Interviewer: A tryptophan sits on a strand at this binding site, with arginines and glutamates nearby. It belongs to our target, a DUF985 domain-containing protein from Microbacterium.

The target sequence is: MMEHVNRHPRADEWIERLGLRVLEGESGWWTPAFRSDVEVRTVDGVASPAANAIYYLLDPRRPINAWHWLAADDTHVIVDGGPVEYVVVDSDGVVTSSVVTRETRPMITVPAGSYKALRLVDPAGFALICSVVTPAWTPDRVRIGPPTRIERPAWLDDLTMSELTTGVAGVRRCSGRPAT

The starting minibinder, 75 residues long, is: GWTPEELTARYDEILEEMEDVIDENDPTPDQLSKMKAYLRGFEQDVFLDARDASEEEMEELRQEAIDKFYEILAQ

How are its variants judged?

Designer: Every verdict on binding, like every structure, comes from a prediction of the interface, with nothing measured. Each trial is compared with the parent sequence, meaning the best design so far.

Interviewer: The first trial puts arginine in place of the binder's Gln44, which lies against target Pro32 and hydrogen-bonds to Asn52. What happens?

Designer: The change is predicted to diminish binding. The arginine cannot be placed reliably, but a longer, positive side chain may sit poorly near target Arg35.

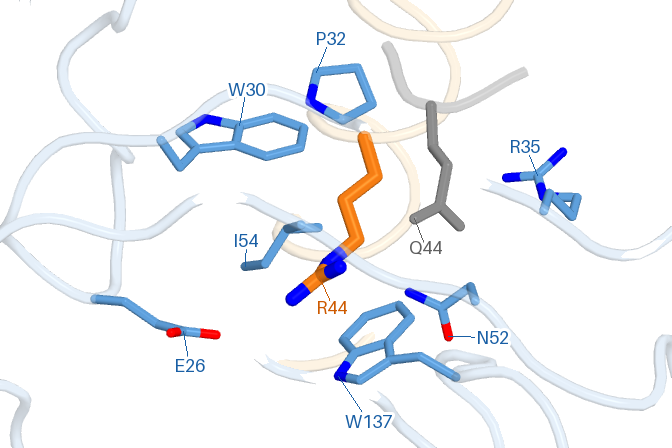
Arginine in place of Gln44 near target Pro32, Arg35 and Asn52, with the old side chain gray, the new one orange and target residues blue. The close-ups each come from a single predicted structure, whose polar contacts are dashed; the text counts only contacts that most of the models share.

Interviewer: What about glutamate in place of Leu48, which rests on the target from Pro32 through Arg35?

Designer: That is computed to be unfavorable. The glutamate's position is uncertain, though a charged group is probably a poor substitute for leucine's nonpolar packing.

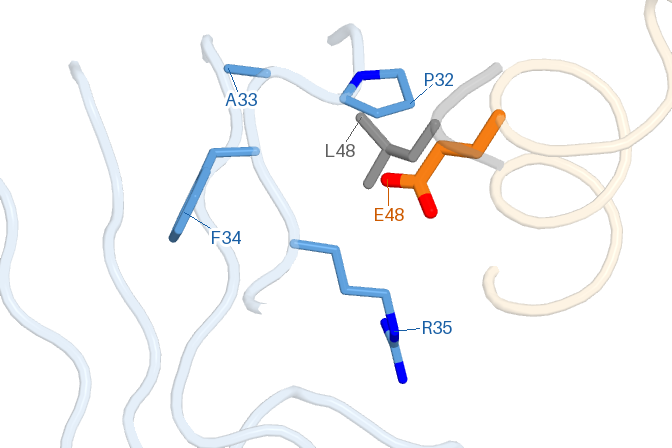
Glutamate in place of Leu48, with target Pro32, Ala33, Phe34 and Arg35.

Interviewer: Binder Arg40 contacts target Leu23, Trp30 and Trp137, and forms a salt bridge with Glu26. How does phenylalanine in its place fare?

Designer: It is predicted to be neutral, so arginine stays. The ring keeps those nonpolar partners and adds target Ile54, perhaps offsetting the lost salt bridge.

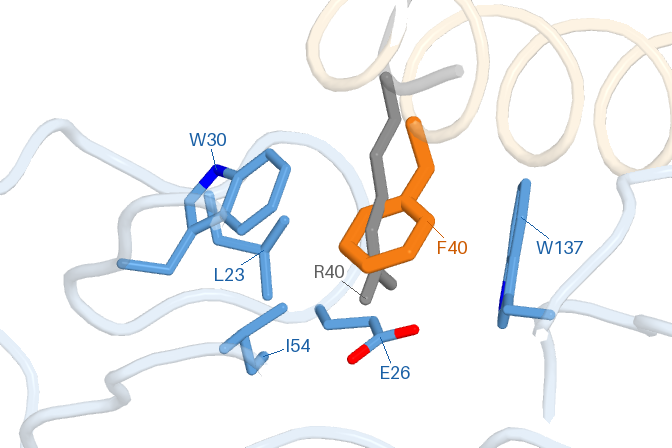
Phenylalanine in place of Arg40, with target Leu23, Glu26, Trp30, Ile54 and Trp137.

Interviewer: And tryptophan in place of Ala37, which sits against Pro139 in a target loop?

Designer: Predicted affinity falls. No dependable arrangement emerges for the tryptophan, and the helix may approach that loop too closely to admit a large ring.

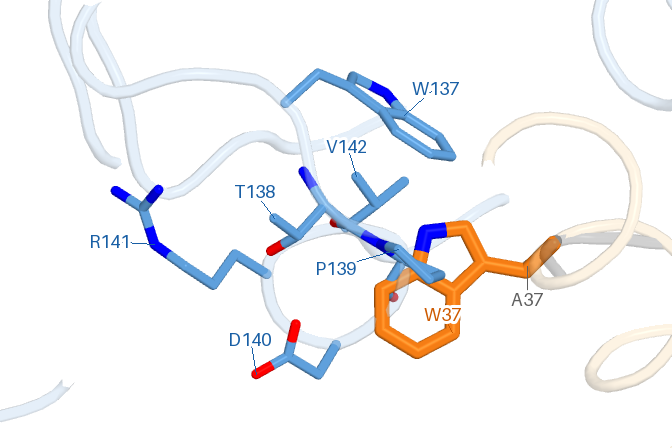
Tryptophan in place of Ala37, overlaid on the parent's pose beside target Trp137 through Val142.

Interviewer: Next come isoleucine in place of Thr8, which grazes target Arg21, and leucine in place of Asp45, which pairs with target Arg35.

Designer: The pair underperforms in silico, and neither new side chain has a well-defined position. Losing the salt bridge is a plausible cause, but the two effects cannot be separated.

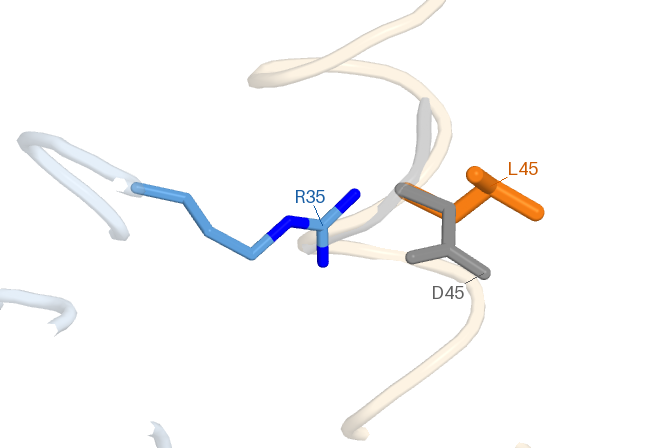
Leucine in place of Asp45, overlaid on the parent's pose beside target Arg35.

Interviewer: What does leucine in place of Glu19 do? That residue, on the binder's first helix, has no consistent target contact.

Designer: It is predicted to boost binding and enters the parent sequence. Binder Leu19 and Leu39 now both lean on target Glu24, and binder Ala37 reaches target Val142, although the binder's Gln44 loses its hydrogen bond and its Leu48 some packing. Removing a negative charge probably lets the binder settle closer to Glu24.

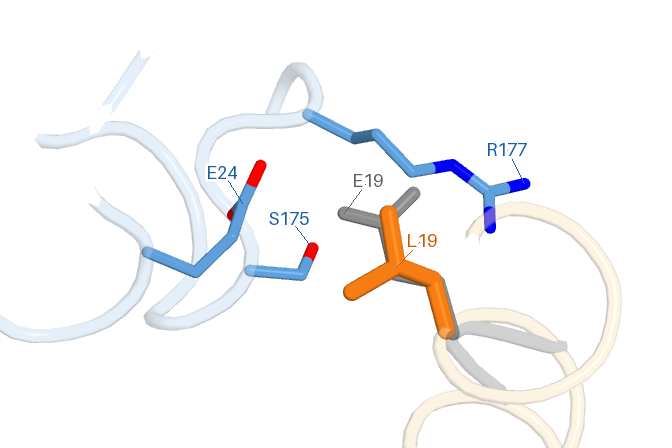
Leucine in place of Glu19, with the earlier binder overlaid on the new pose near target Glu24, Ser175 and Arg177.

Interviewer: Binder Gln44 still touches target Pro32. Suppose asparagine takes its place.

Designer: Predicted affinity falls sharply, and the asparagine's contacts are unclear. Since both a longer and a shorter replacement do worse, glutamine's particular reach and polarity may matter.

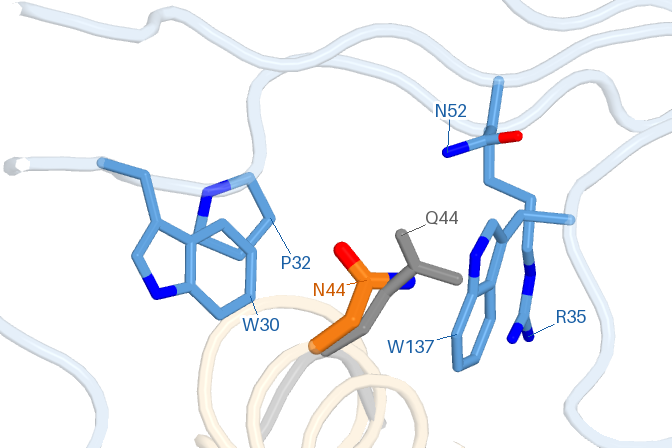
Asparagine in place of Gln44, with target Trp30, Pro32 and Asn52.

Interviewer: How about histidine in place of Leu15, which only brushes target Arg21 and Glu24?

Designer: Predicted binding is essentially unchanged, and leucine stays. The histidine rests on Glu24, and nearby binder residues reach target Cys174 and Arg177. These added contacts bring no evident benefit.

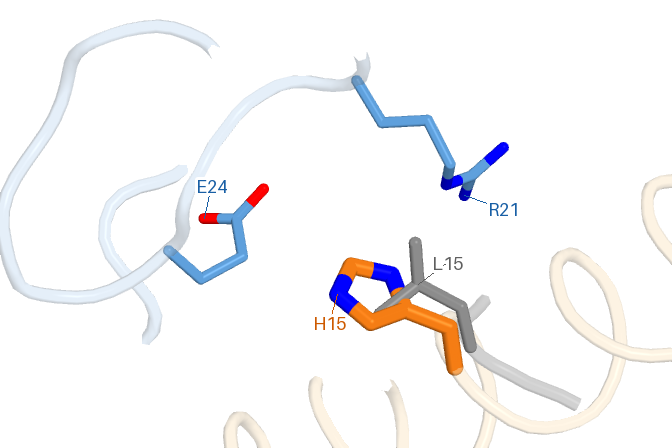
Histidine in place of Leu15, with target Arg21 and Glu24.

Interviewer: Binder Glu43 forms a salt bridge with target Arg21, and both touches and hydrogen-bonds to Trp30. What follows from methionine in its place?

Designer: The change is predicted to be deleterious. Methionine lies against both partners but makes neither polar interaction, suggesting that filling the space is insufficient.

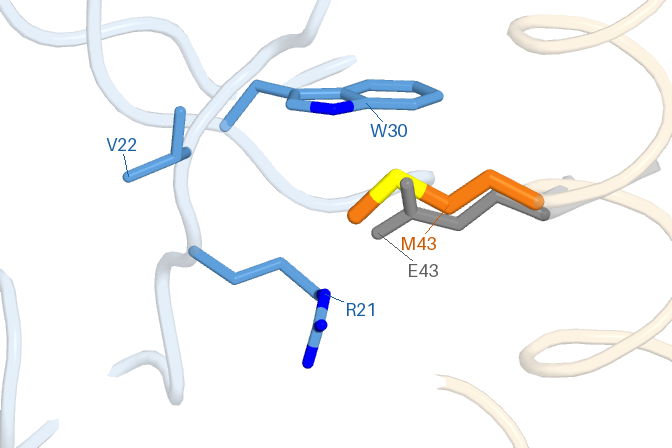
Methionine in place of Glu43, with target Arg21 and Trp30.

Interviewer: Now take isoleucine in place of the lightly engaged Leu15, with methionine in place of Lys36, which contacts target Gly25 and Ile144.

Designer: Together they are computed to be unfavorable. The isoleucine finds no lasting contact, while the methionine trades lysine's partners for target Glu24. Either change could be responsible.

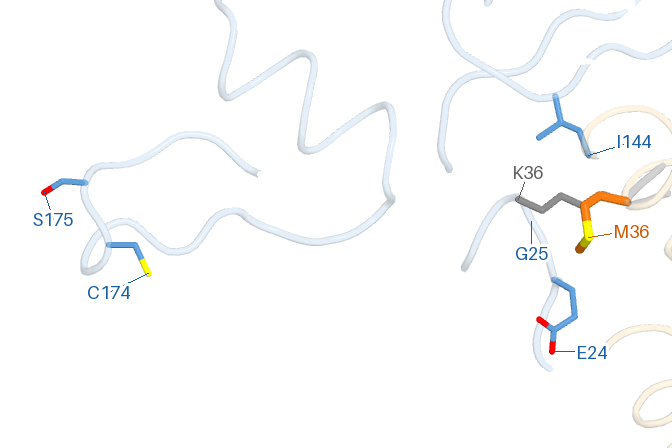
Methionine in place of Lys36, with target Glu24, Gly25 and Ile144.

Interviewer: And leucine in place of Lys36 by itself, starting from those same contacts?

Designer: Predicted affinity rises, and the change is carried forward. Leucine holds on to target Gly25 and Ile144 while adding Glu24. A branched, nonpolar side chain may fit this surface more snugly than flexible lysine.

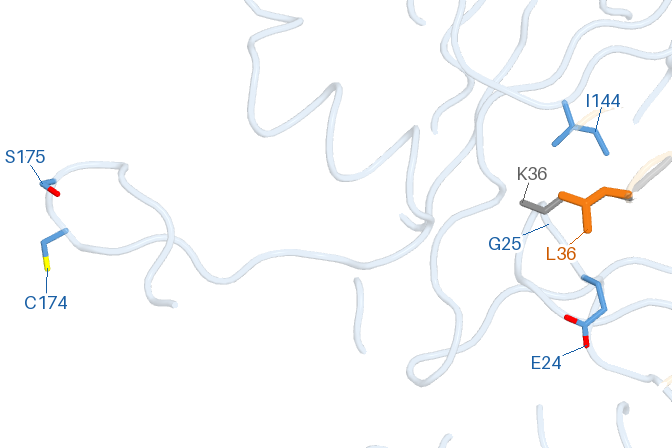
Leucine in place of Lys36, with target Glu24, Gly25 and Ile144.

Interviewer: What about arginine in place of Phe47, whose ring now lies against target Arg21?

Designer: That is predicted to diminish binding greatly. It brings a positive charge close to Arg21, so repulsion is the likely reason. Binder Tyr11 also loses its contact with Arg21, as does binder Leu48 with target Arg35.

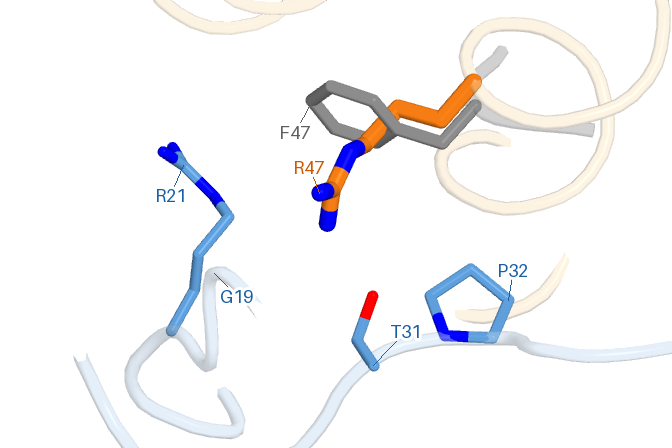
Arginine in place of Phe47, with target Arg21, Thr31 and Pro32.

Interviewer: In the parent sequence, Tyr11 also rests on target Arg21. How does leucine in its place compare?

Designer: It outperforms the parent sequence in silico and is kept. The leucine hardly reaches Arg21, while binder Phe47 regains contact with target Pro32. A smaller residue may let the helices seat better, though the contacts do not fully explain the gain.

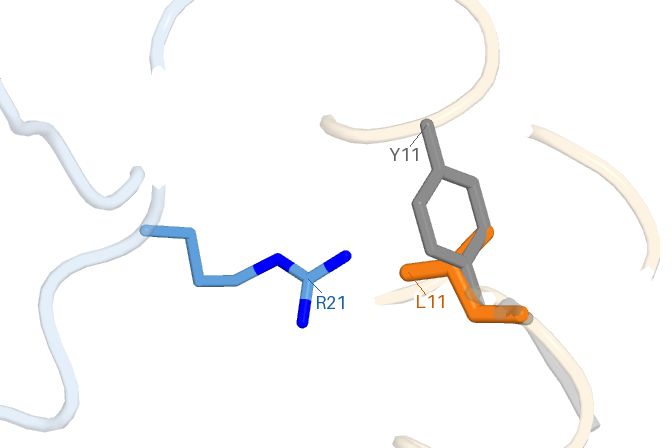
Leucine in place of Tyr11, with target Arg21.

Interviewer: Phenylalanine in place of Arg40 comes up again on this parent sequence. The arginine still contacts target Leu23, Trp30 and Trp137 and pairs with Glu26.

Designer: Here it is computed to be strongly unfavorable. The ring again keeps the nonpolar partners and gives up the salt bridge, but this time misses target Ile54. That lack of compensation may be why the same change behaves differently in a different background.

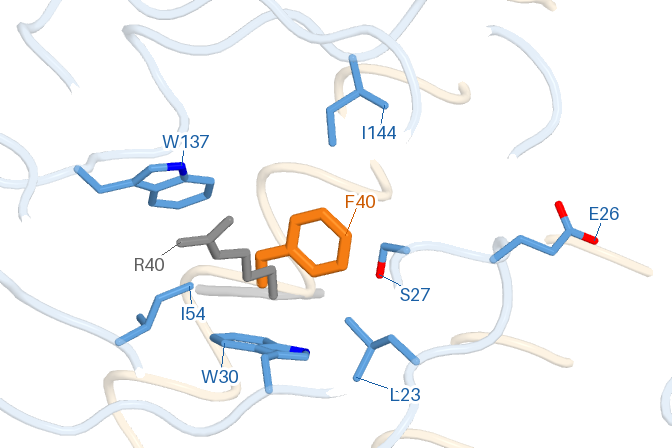
Phenylalanine in place of Arg40, with target Leu23, Glu26, Trp30, Ile54 and Trp137.

Interviewer: Consider isoleucine in place of Leu15, which skims target Arg21, plus glutamate in place of Leu19, which leans on target Glu24.

Designer: This variant underperforms in silico. The isoleucine makes only glancing contacts, and the glutamate puts a negative charge beside Glu24. Repulsion would fit the earlier single change at position 19, although the isoleucine may contribute.

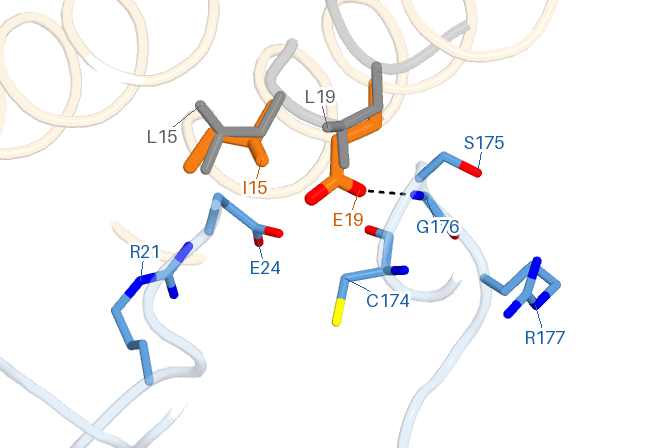
Glutamate in place of Leu19 and isoleucine in place of Leu15, with target Arg21, Glu24 and Arg177.

Interviewer: What of tyrosine in place of Leu36, which meets target Glu24, Gly25 and Ile144?

Designer: It is predicted to be neutral, so the parent sequence stands. Tyrosine keeps Glu24 and Gly25 but loses Ile144, and its broader face may make up the difference.

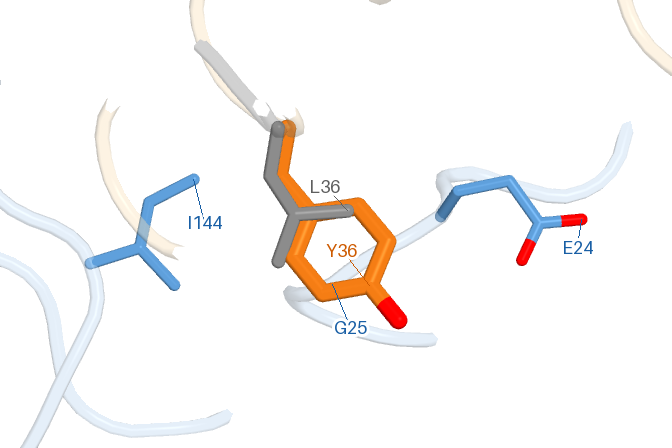
Tyrosine in place of Leu36, with target Glu24, Gly25 and Ile144.

Interviewer: And asparagine in place of Glu43, which lies against target Trp30 and Arg21 and forms a salt bridge with the latter?

Designer: Predicted affinity falls steeply. Asparagine still touches Trp30 but offers Arg21 only a hydrogen bond, and binder Leu36 and Phe47 lose some packing. As with methionine, the missing negative charge seems important.

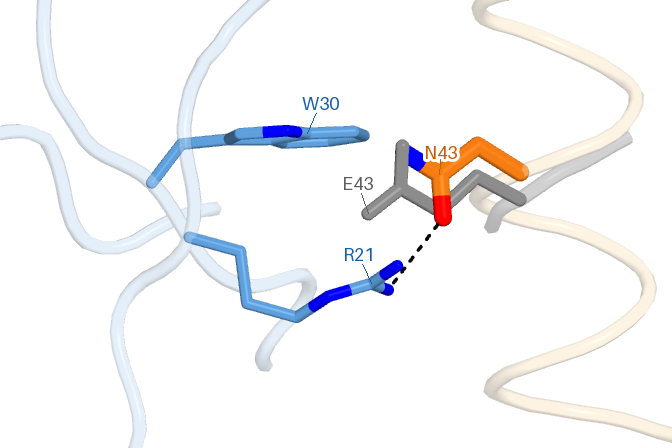
Asparagine in place of Glu43, with target Arg21 and Trp30.

Interviewer: Another trial combines tyrosine in place of Leu36 with leucine in place of Phe47. The old leucine touches target Glu24, Gly25 and Ile144, and the phenylalanine touches target Arg21 and Pro32.

Designer: The combination is predicted to be beneficial and becomes the parent sequence. The tyrosine covers Glu24 and Gly25, while the new leucine keeps Pro32 and leaves Arg21. Because tyrosine alone is neutral, the gain probably depends on binder Leu47, by itself or together with the tyrosine. The contacts do not show why.

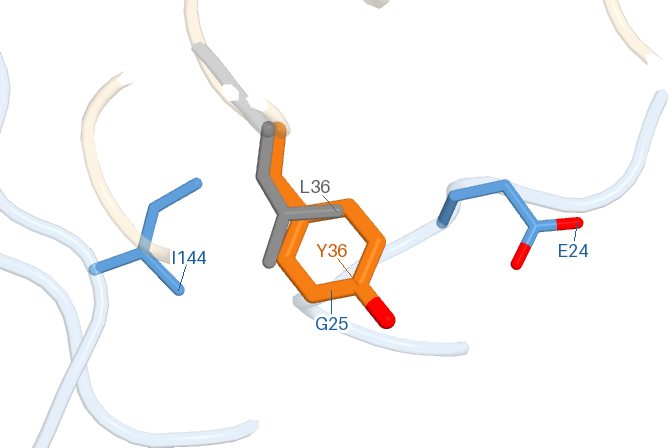
Tyrosine in place of Leu36 in the paired variant, with target Glu24, Gly25 and Ile144.

Interviewer: Which design is best overall?

Designer: That one, which far outperforms the start in silico. It carries leucine in place of each of Tyr11, Glu19 and Phe47, and tyrosine in place of Lys36.

Its sequence is: GWTPEELTARLDEILEEMLDVIDENDPTPDQLSKMYAYLRGFEQDVLLDARDASEEEMEELRQEAIDKFYEILAQ

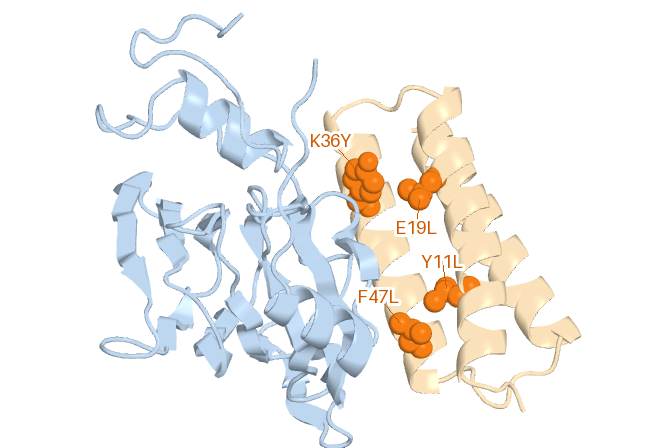
The whole final complex, with the target pale blue, the binder pale orange and side chains that differ from the start as orange spheres.

Interviewer: So what does this target want from a binder?

Designer: The predictions favor an interface carried mainly by the binder's second helix. Its Arg40 lies across target Leu23, Trp30 and Trp137, and its Glu43 pairs with target Arg21 while touching Trp30. Binder Gln44, Leu47 and Leu48 gather around target Pro32, and the small binder Ala37 fits against target Pro139 and Val142. Acidic side chains suit the target's arginines, with binder Asp12 also meeting Arg21, and binder Asp45 and Asp49 meeting Arg35.

Around target Glu24, the predictions favor uncharged packing from leucine at binder position 19 and leucine or tyrosine at 36. They also prefer leucine to tyrosine at 11. They disfavor like charges beside target Arg21 or Glu24 and, on the binder, a bulky ring at 37, an acid at 48, loss of the charge at 43, and arginine or asparagine at 44. Phenylalanine at 40 is at best computed to be neutral, so a change tolerated in one background needs checking again in the next.